Engineer: The target is a Bet v I/Major latex protein domain-containing protein: MSLVGKISTEIGVHATAAKWFNLFATKLHHVQNLTDRVHGTKLHHGEDWHHNESIKHWTYTIDGKVTTCQERIESVDEANKTIIYKLFNGDIDQQFKHFKLIFQAIEKNDGGAIIKWTIEYEKVADEVDPPYGYIEYVHKCTRDIDAHLLKA
The starting minibinder is: MEEPYPARLRNSEYDAYVIAEPIGDGRYRYYVYIPAYGSDDEIVLIFDSYDDMKNRLEDDYGFDVERIV

Backbone model:
Amino acid sequence: MSLVGKISTEIGVHATAAKWFNLFATKLHHVQNLTDRVHGTKLHHGEDWHHNESIKHWTYTIDGKVTTCQERIESVDEANKTIIYKLFNGDIDQQFKHFKLIFQAIEKNDGGAIIKWTIEYEKVADEVDPPYGYIEYVHKCTRDIDAHLLKA
Amino acid sequence: MEEPYPARLRNSEYDAYVIAEPIGDGRYRYYVYIPAYGSDDEIVLIFDSYDDMKNRLEDDYGFDVERIV
Repeated sequence: MSLVGKISTEIGVHATAAKWFNLFATKLHHVQNLTDRVHGTKLHHGEDWHHNESIKHWTYTIDGKVTTCQERIESVDEANKTIIYKLFNGDIDQQFKHFKLIFQAIEKNDGGAIIKWTIEYEKVADEVDPPYGYIEYVHKCTRDIDAHLLKA
Repeated sequence: MEEPYPARLRNSEYDAYVIAEPIGDGRYRYYVYIPAYGSDDEIVLIFDSYDDMKNRLEDDYGFDVERIV
């Protein structure tokens, strides 16, 4: 039907929304050390990891297959603890013409947080599945990262 | 004997599709797909325990999960 779609997931975590947001807003390069689904990341272009001009190269696993992309931060909303990433240039292009990954850390009343990941995408063709593999990927990454944040 | 999954959940607000994937040692991983009405938007939830899934779907979505069999 439509090549354009949006899927989201929400994962309950034990670390606070502030800890989660601080990791992604100021320590993005640490993620490669926190989950076995990320194999590496390199600063490809720009001055540091957290400027919207900085381009990062990522290697990770989707559905058992090593996959690559480049990434840049499109926006950071500190009040809502939301970060929008654009993913492009790599193996990801074989399935998706446009791919936006949205991170949000949402405070819970009883401690901990809800981590919401939203993917806004455009498929290259009708026969391409929605990015369910990326939902599983962010779920696994979120569980692994939470375990590390709790140890800190 | 017919497996209880995939299973359909429905209430006045949501319609959901549940798949259970075995992950060893008699345990399952649960995938819940909740399409948005009138669009291609979708919520996908993943749980590593039945109780976590049940609590989340009952508390946040109002489903009666005790009727998945």

Analyst: Every structure and outcome here comes from computational prediction, not from measurement.

Engineer: Imagine the binder with E42L and R56F. How would its affinity compare?

Analyst: Predicted affinity is lower. L42, on binder strand 4, keeps the backbone hydrogen bonds to target K6 and S8 but cannot hydrogen-bond to target Y132. On the binder's helix, F56 replaces a salt bridge to target E10 with packing, while binder Y61 gains a hydrogen bond to E10. Either edit could be responsible.

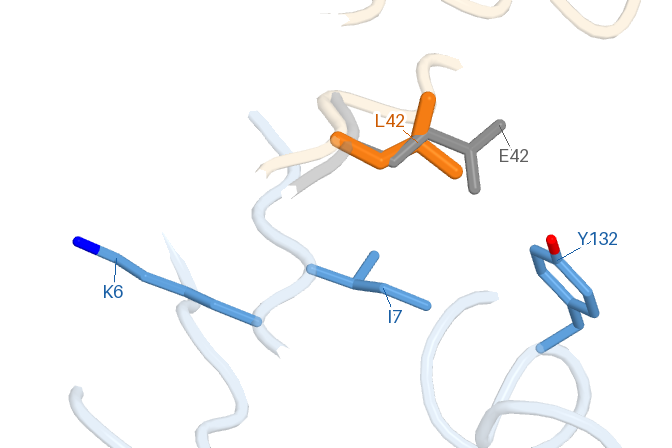
E42L beside target K6, I7 and Y132, with the old side chain gray, the new one orange and target residues blue. Here and below, any dashes link polar atoms that lie close in one sampled model; the text counts only contacts that most of the models share.

Engineer: Do R10P and E42L alter recognition of the target?

Analyst: Yes, predicted recognition is far worse, and no reliable bound arrangement emerges. Binder R10 has no steady target contact, so proline may disturb strand 1 and the fold, while leucine removes the polar group at 42.

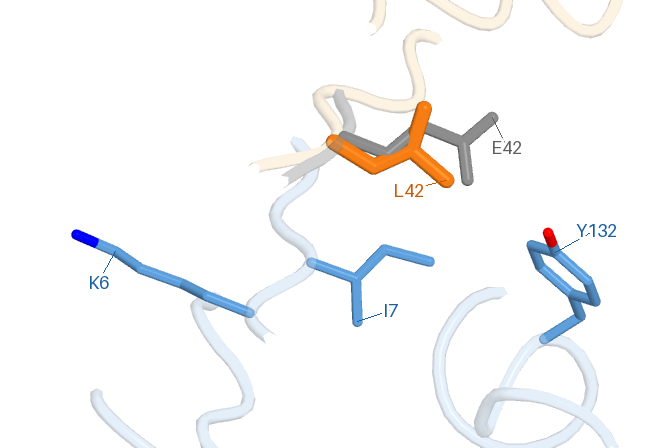
E42L with target K6, I7 and Y132.

Engineer: Give me a call on E42D with I43V: keep, cut, or indifferent?

Analyst: Cut; modelled binding worsens. D42 keeps the backbone pairing but loses its hydrogen bond and packing with target Y132, probably because aspartate is too short. Binder Y33 also loses that ring. Position 43 only grazes target S8 either way.

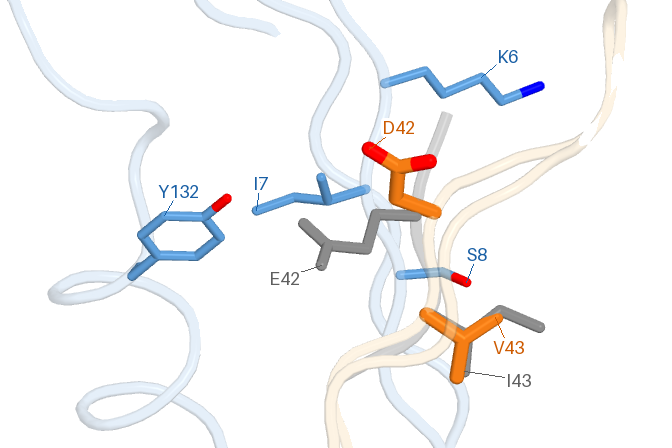
E42D and I43V near target K6, I7, S8 and Y132.

Engineer: Classify binding with E42W and R56H: increased, decreased, or unchanged?

Analyst: Greatly decreased in the prediction, with no dependable placement of the binder. Tryptophan may be too bulky beside target Y132, and histidine is a poor substitute in arginine's salt bridge to target E10.

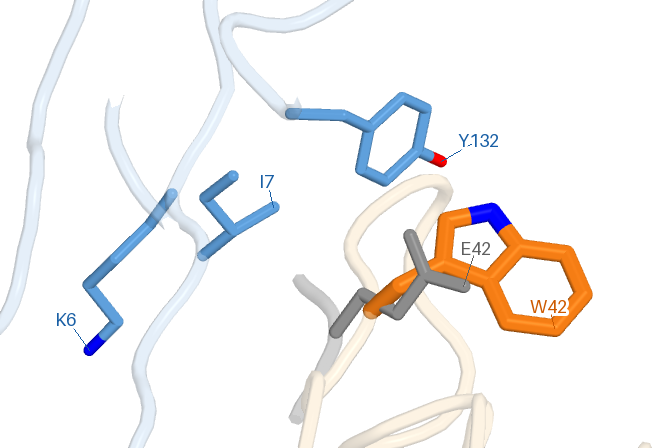
E42W laid onto the earlier pose, by target K6, I7 and Y132.

Engineer: Suppose the mutant carries I43T and R56F. How does affinity compare?

Analyst: Predicted affinity is higher, so this becomes the working design. F56 trades the salt bridge for packing against target E10, which now hydrogen-bonds to binder Y61. Binder V44 gains packing on target I7, and binder L45 on target T9, though binder Y33 leaves target Y132. T43 only brushes target S8 and T9. R56F also appears in the losing pair with E42L, so its partner edit evidently matters.

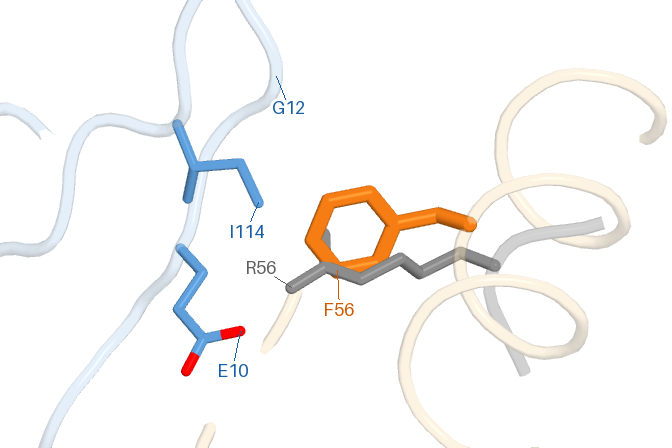
R56F with target E10, G12 and I114.

Engineer: Do V44H and L45K change recognition?

Analyst: Yes, it is predicted to suffer badly, and the complex becomes uncertain. V44 lies against target I7, Y132 and I135, a hydrophobic patch that probably suits polar histidine poorly. Lysine may also disrupt L45's packing on target T9 and E10.

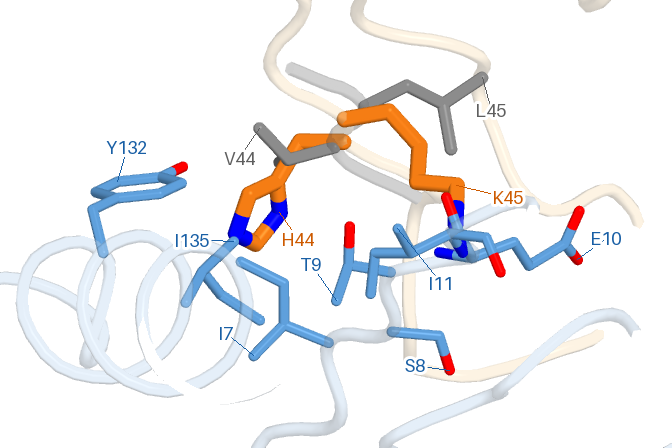
V44H and L45K overlaid on the earlier pose, with target I7 through I11, Y132 and I135.

Engineer: Keep, cut, or indifferent on V44W with I46N?

Analyst: Cut; expected binding falls sharply, with no trustworthy pose. Tryptophan probably overfills valine's space, and asparagine removes the hydrophobic side chain that I46 rests against target helix residues I135, E136 and H139.

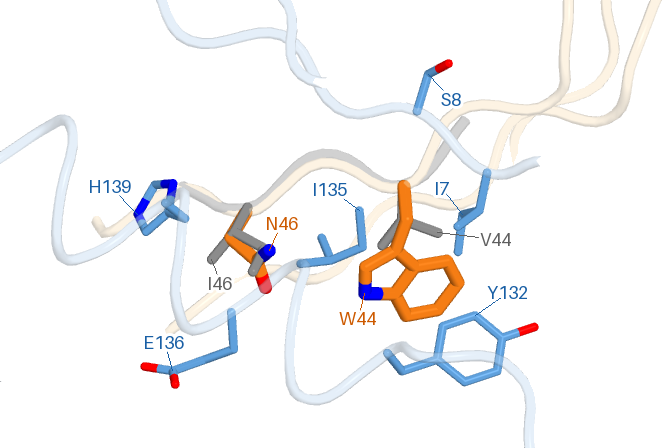
V44W and I46N on the earlier pose, among target I7, S8, Y132, I135, E136 and H139.

Engineer: How would you classify I46V with D48S?

Analyst: Predicted binding is greatly decreased. V46 reaches the same target residues as isoleucine, while S48, in a loop, loses a faint contact with target H139. Binder L45 comes off target T9, and binder R29 gains a salt bridge to target E136 but approaches the like-charged target R37. These shifts do not clearly explain so large a drop.

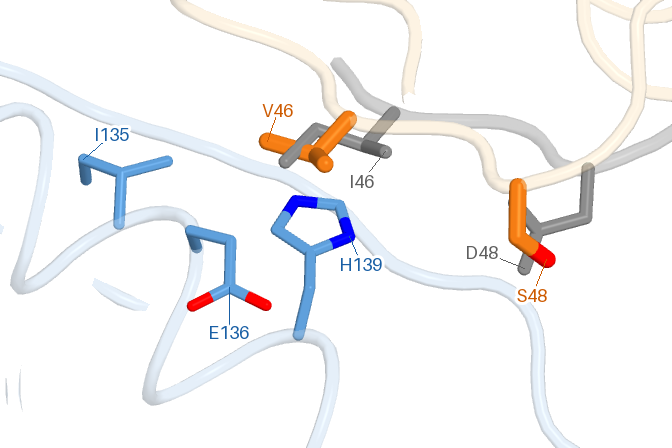
I46V and D48S beside target I135, E136 and H139.

Engineer: Picture the working design with Y17V and D60N. Where does affinity land?

Analyst: Higher, by prediction, and both edits join the working design. Position 17, on binder strand 2, has no steady target contact before or after, and helix position 60 still only skims target I114. Binder R29 gains a salt bridge to target E136. The benefit looks indirect and cannot be assigned to either edit.

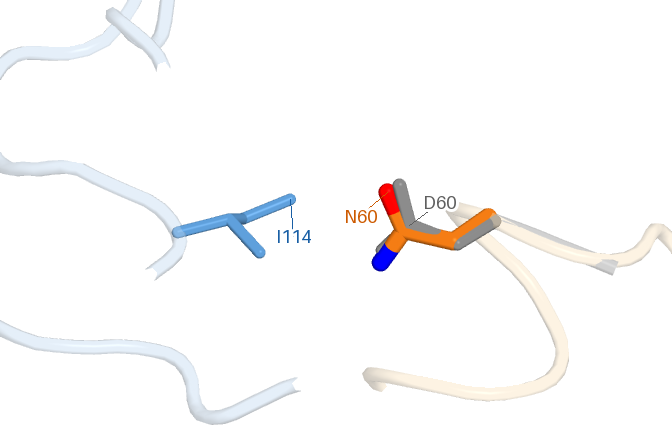
D60N next to target I114.

Engineer: Is recognition affected by L45S and I46Q?

Analyst: Yes, it is severely compromised in the prediction, which finds no convincing complex. L45 covers target T9 and E10, and I46 meets the target helix. Making both polar plausibly strips strand 4 of much of its packing.

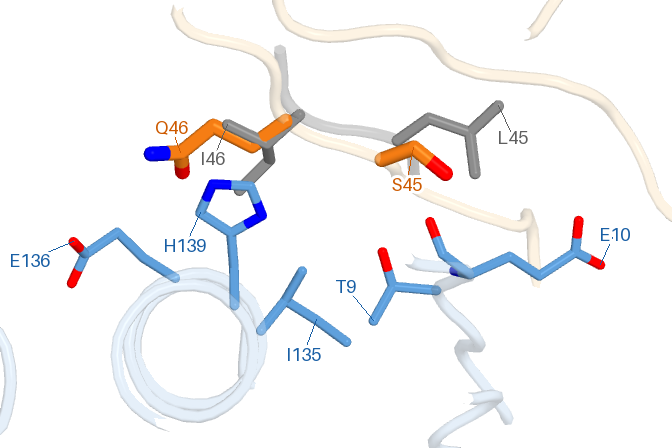
L45S and I46Q placed on the earlier pose, with target T9, E10, I135, E136 and H139.

Engineer: What is your call on D48N with Y61F?

Analyst: Cut; computed binding is far worse. Phenylalanine lacks the hydroxyl that Y61 offers target E10, and F61 makes no steady contact. Position 48 merely shifts a glancing contact from target H139 to R143. The lost hydrogen bond is a likely cause, though losing D48's charge may contribute.

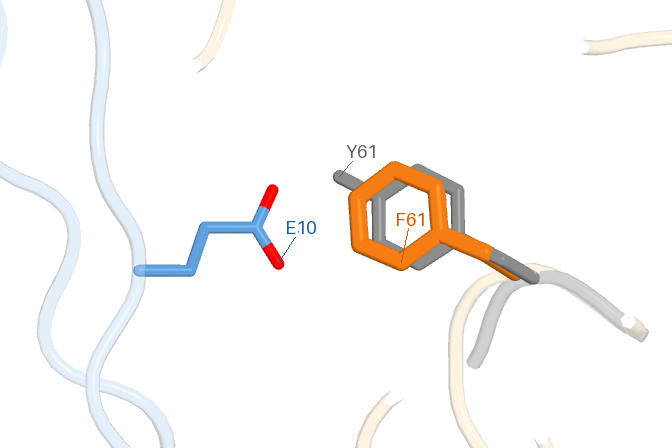
Y61F beside target E10.

Engineer: Is binding increased, decreased, or unchanged with E42Q and I46F?

Analyst: Strongly decreased, as modelled. Q42 still hydrogen-bonds to target Y132 but loses the backbone bond to target K6. F46 stays on the target helix, adding a backbone bond to H139, while binder F56 loses its packing on target I114. The larger ring at 46 may shift the binder.

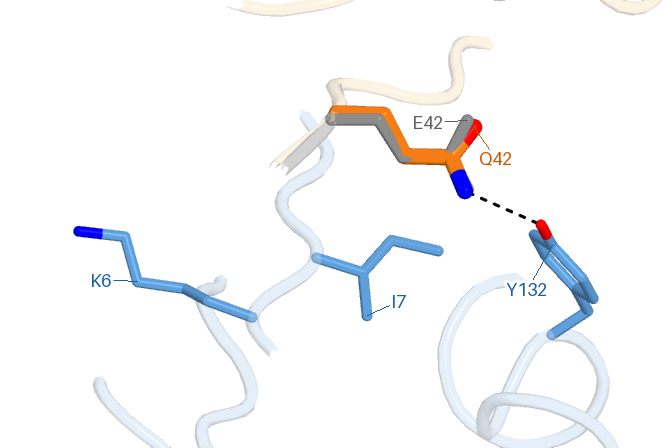
E42Q near target K6, I7 and Y132.

Engineer: Imagine a mutant differing only by D41W and E42L. How would affinity compare?

Analyst: Predicted affinity is roughly unchanged, so neither edit is carried forward. In the binder's loop, W41 still packs against target K6 and adds packing and a hydrogen bond with target S8. L42 loses the hydrogen bond to target Y132, and binder F56 leaves target I114. The gains may offset the losses.

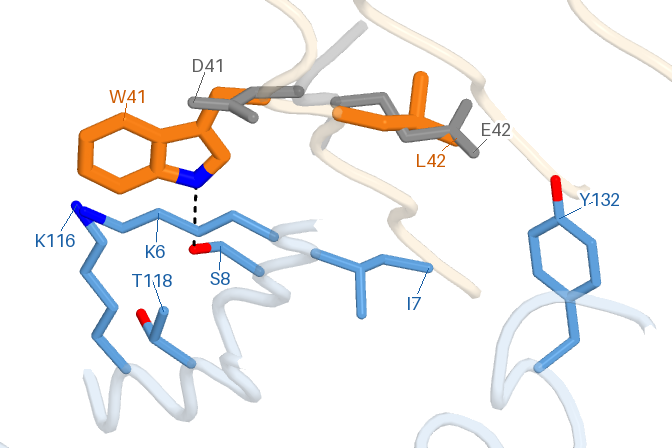
D41W and E42L among target K6, I7, S8, K116, T118 and Y132.

Engineer: Do E42R and F56G affect recognition?

Analyst: Yes, predicted recognition deteriorates greatly, leaving the binder's position unresolved. Arginine would put positive charge near target K6. Glycine removes the ring lying against target E10 and I114, and may also weaken the binder's helix.

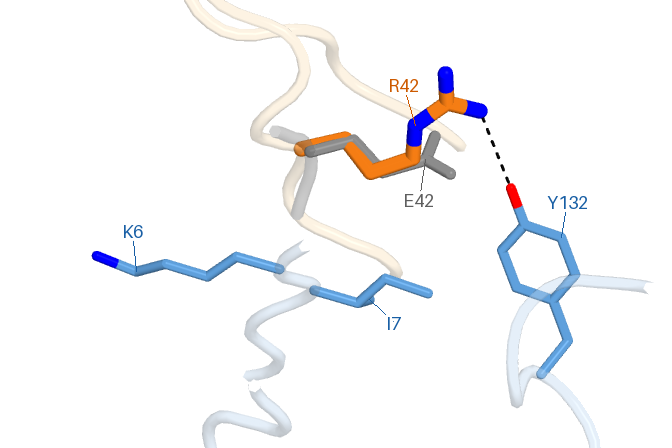
E42R with target K6, I7 and Y132.

Engineer: V44Y with D48Q: keep, cut, or indifferent?

Analyst: Cut; modelled binding is much poorer, without a credible pose. D48 has only marginal contact with target H139, whereas V44 nestles among target I7, Y132 and I135. Tyrosine, like histidine and tryptophan, may be too large there.

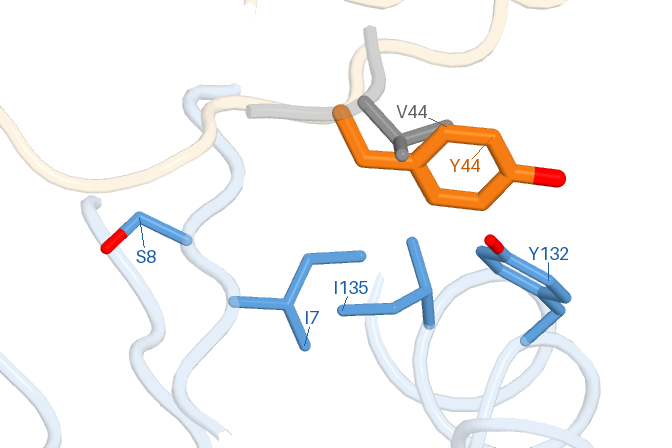
V44Y by target I7, S8, Y132 and I135.

Engineer: Classify the effect of F56L with N60D.

Analyst: A large predicted decrease. L56 does not hold phenylalanine's contacts with target E10 and I114, and the restored D60 loses its light touch on I114. Binder Y61 and L45 also lose target E10 and T9, respectively. Despite small gains along the target helix, this suggests the aromatic ring helps seat its neighbours.

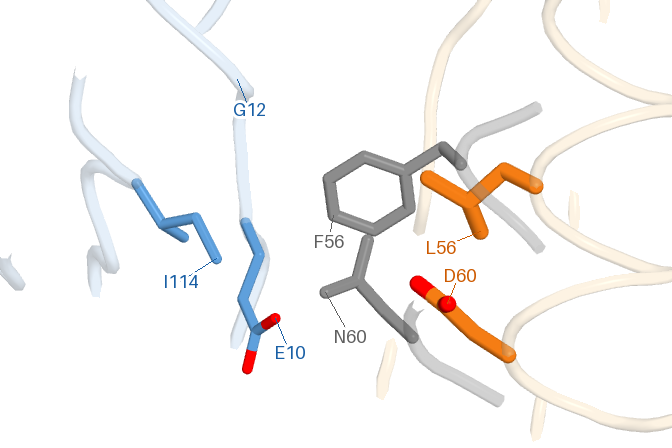
F56L and N60D near target E10, G12 and I114.

Engineer: How would affinity compare with E42P and D48E?

Analyst: It is expected to be far lower. Proline has no backbone NH to donate, and P42 loses the bond to target K6 along with its contacts to target Y132. E48 makes no steady contact, and binder R29 loses its salt bridge to target E136.

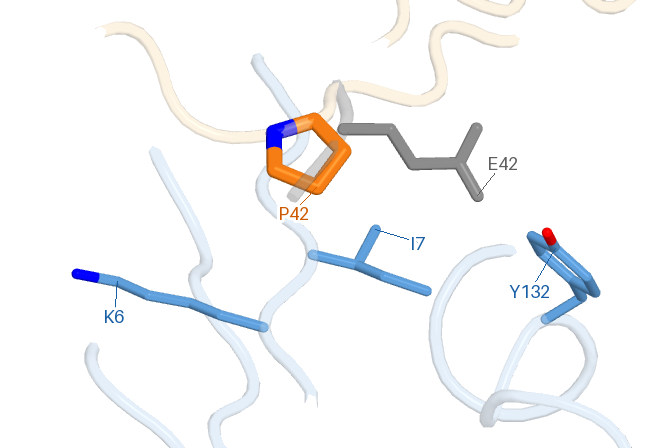
E42P beside target K6, I7 and Y132.

Engineer: Which design is best overall?

Analyst: The one carrying Y17V, I43T, R56F and D60N, which has a confidently modelled interface and is predicted to bind far better than the start: MEEPYPARLRNSEYDAVVIAEPIGDGRYRYYVYIPAYGSDDETVLIFDSYDDMKNFLEDNYGFDVERIV

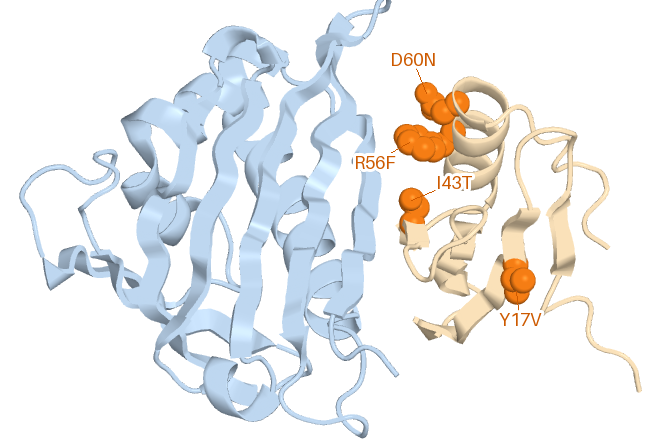
The final complex, with the target pale blue, the binder pale orange and side chains that differ from the start as orange spheres.

Engineer: What does this target want from a binder?

Analyst: The predictions favor a strand whose backbone pairs with target K6, S8 and T9 through binder positions 42 and 44. Along it, they favor compact, hydrophobic V44 against target I7, Y132 and I135, then L45 over target T9 and E10, and I46 on the target helix. Glutamate suits binder position 42, where it reaches target Y132, although leucine is tolerated alongside binder W41. Around that strand, the binder does best with aromatic F56 on target E10 and I114, Y61's hydroxyl on E10, and positive R29 at target E136.

The predictions disfavor rings at binder position 44, polar replacements at 45 or 46, resizing I46, shrinking F56, and proline in the strands. Every mutant replacing binder D48 also fares badly, despite its slight contact. Because all the edits come in pairs, these preferences for individual positions remain inferences.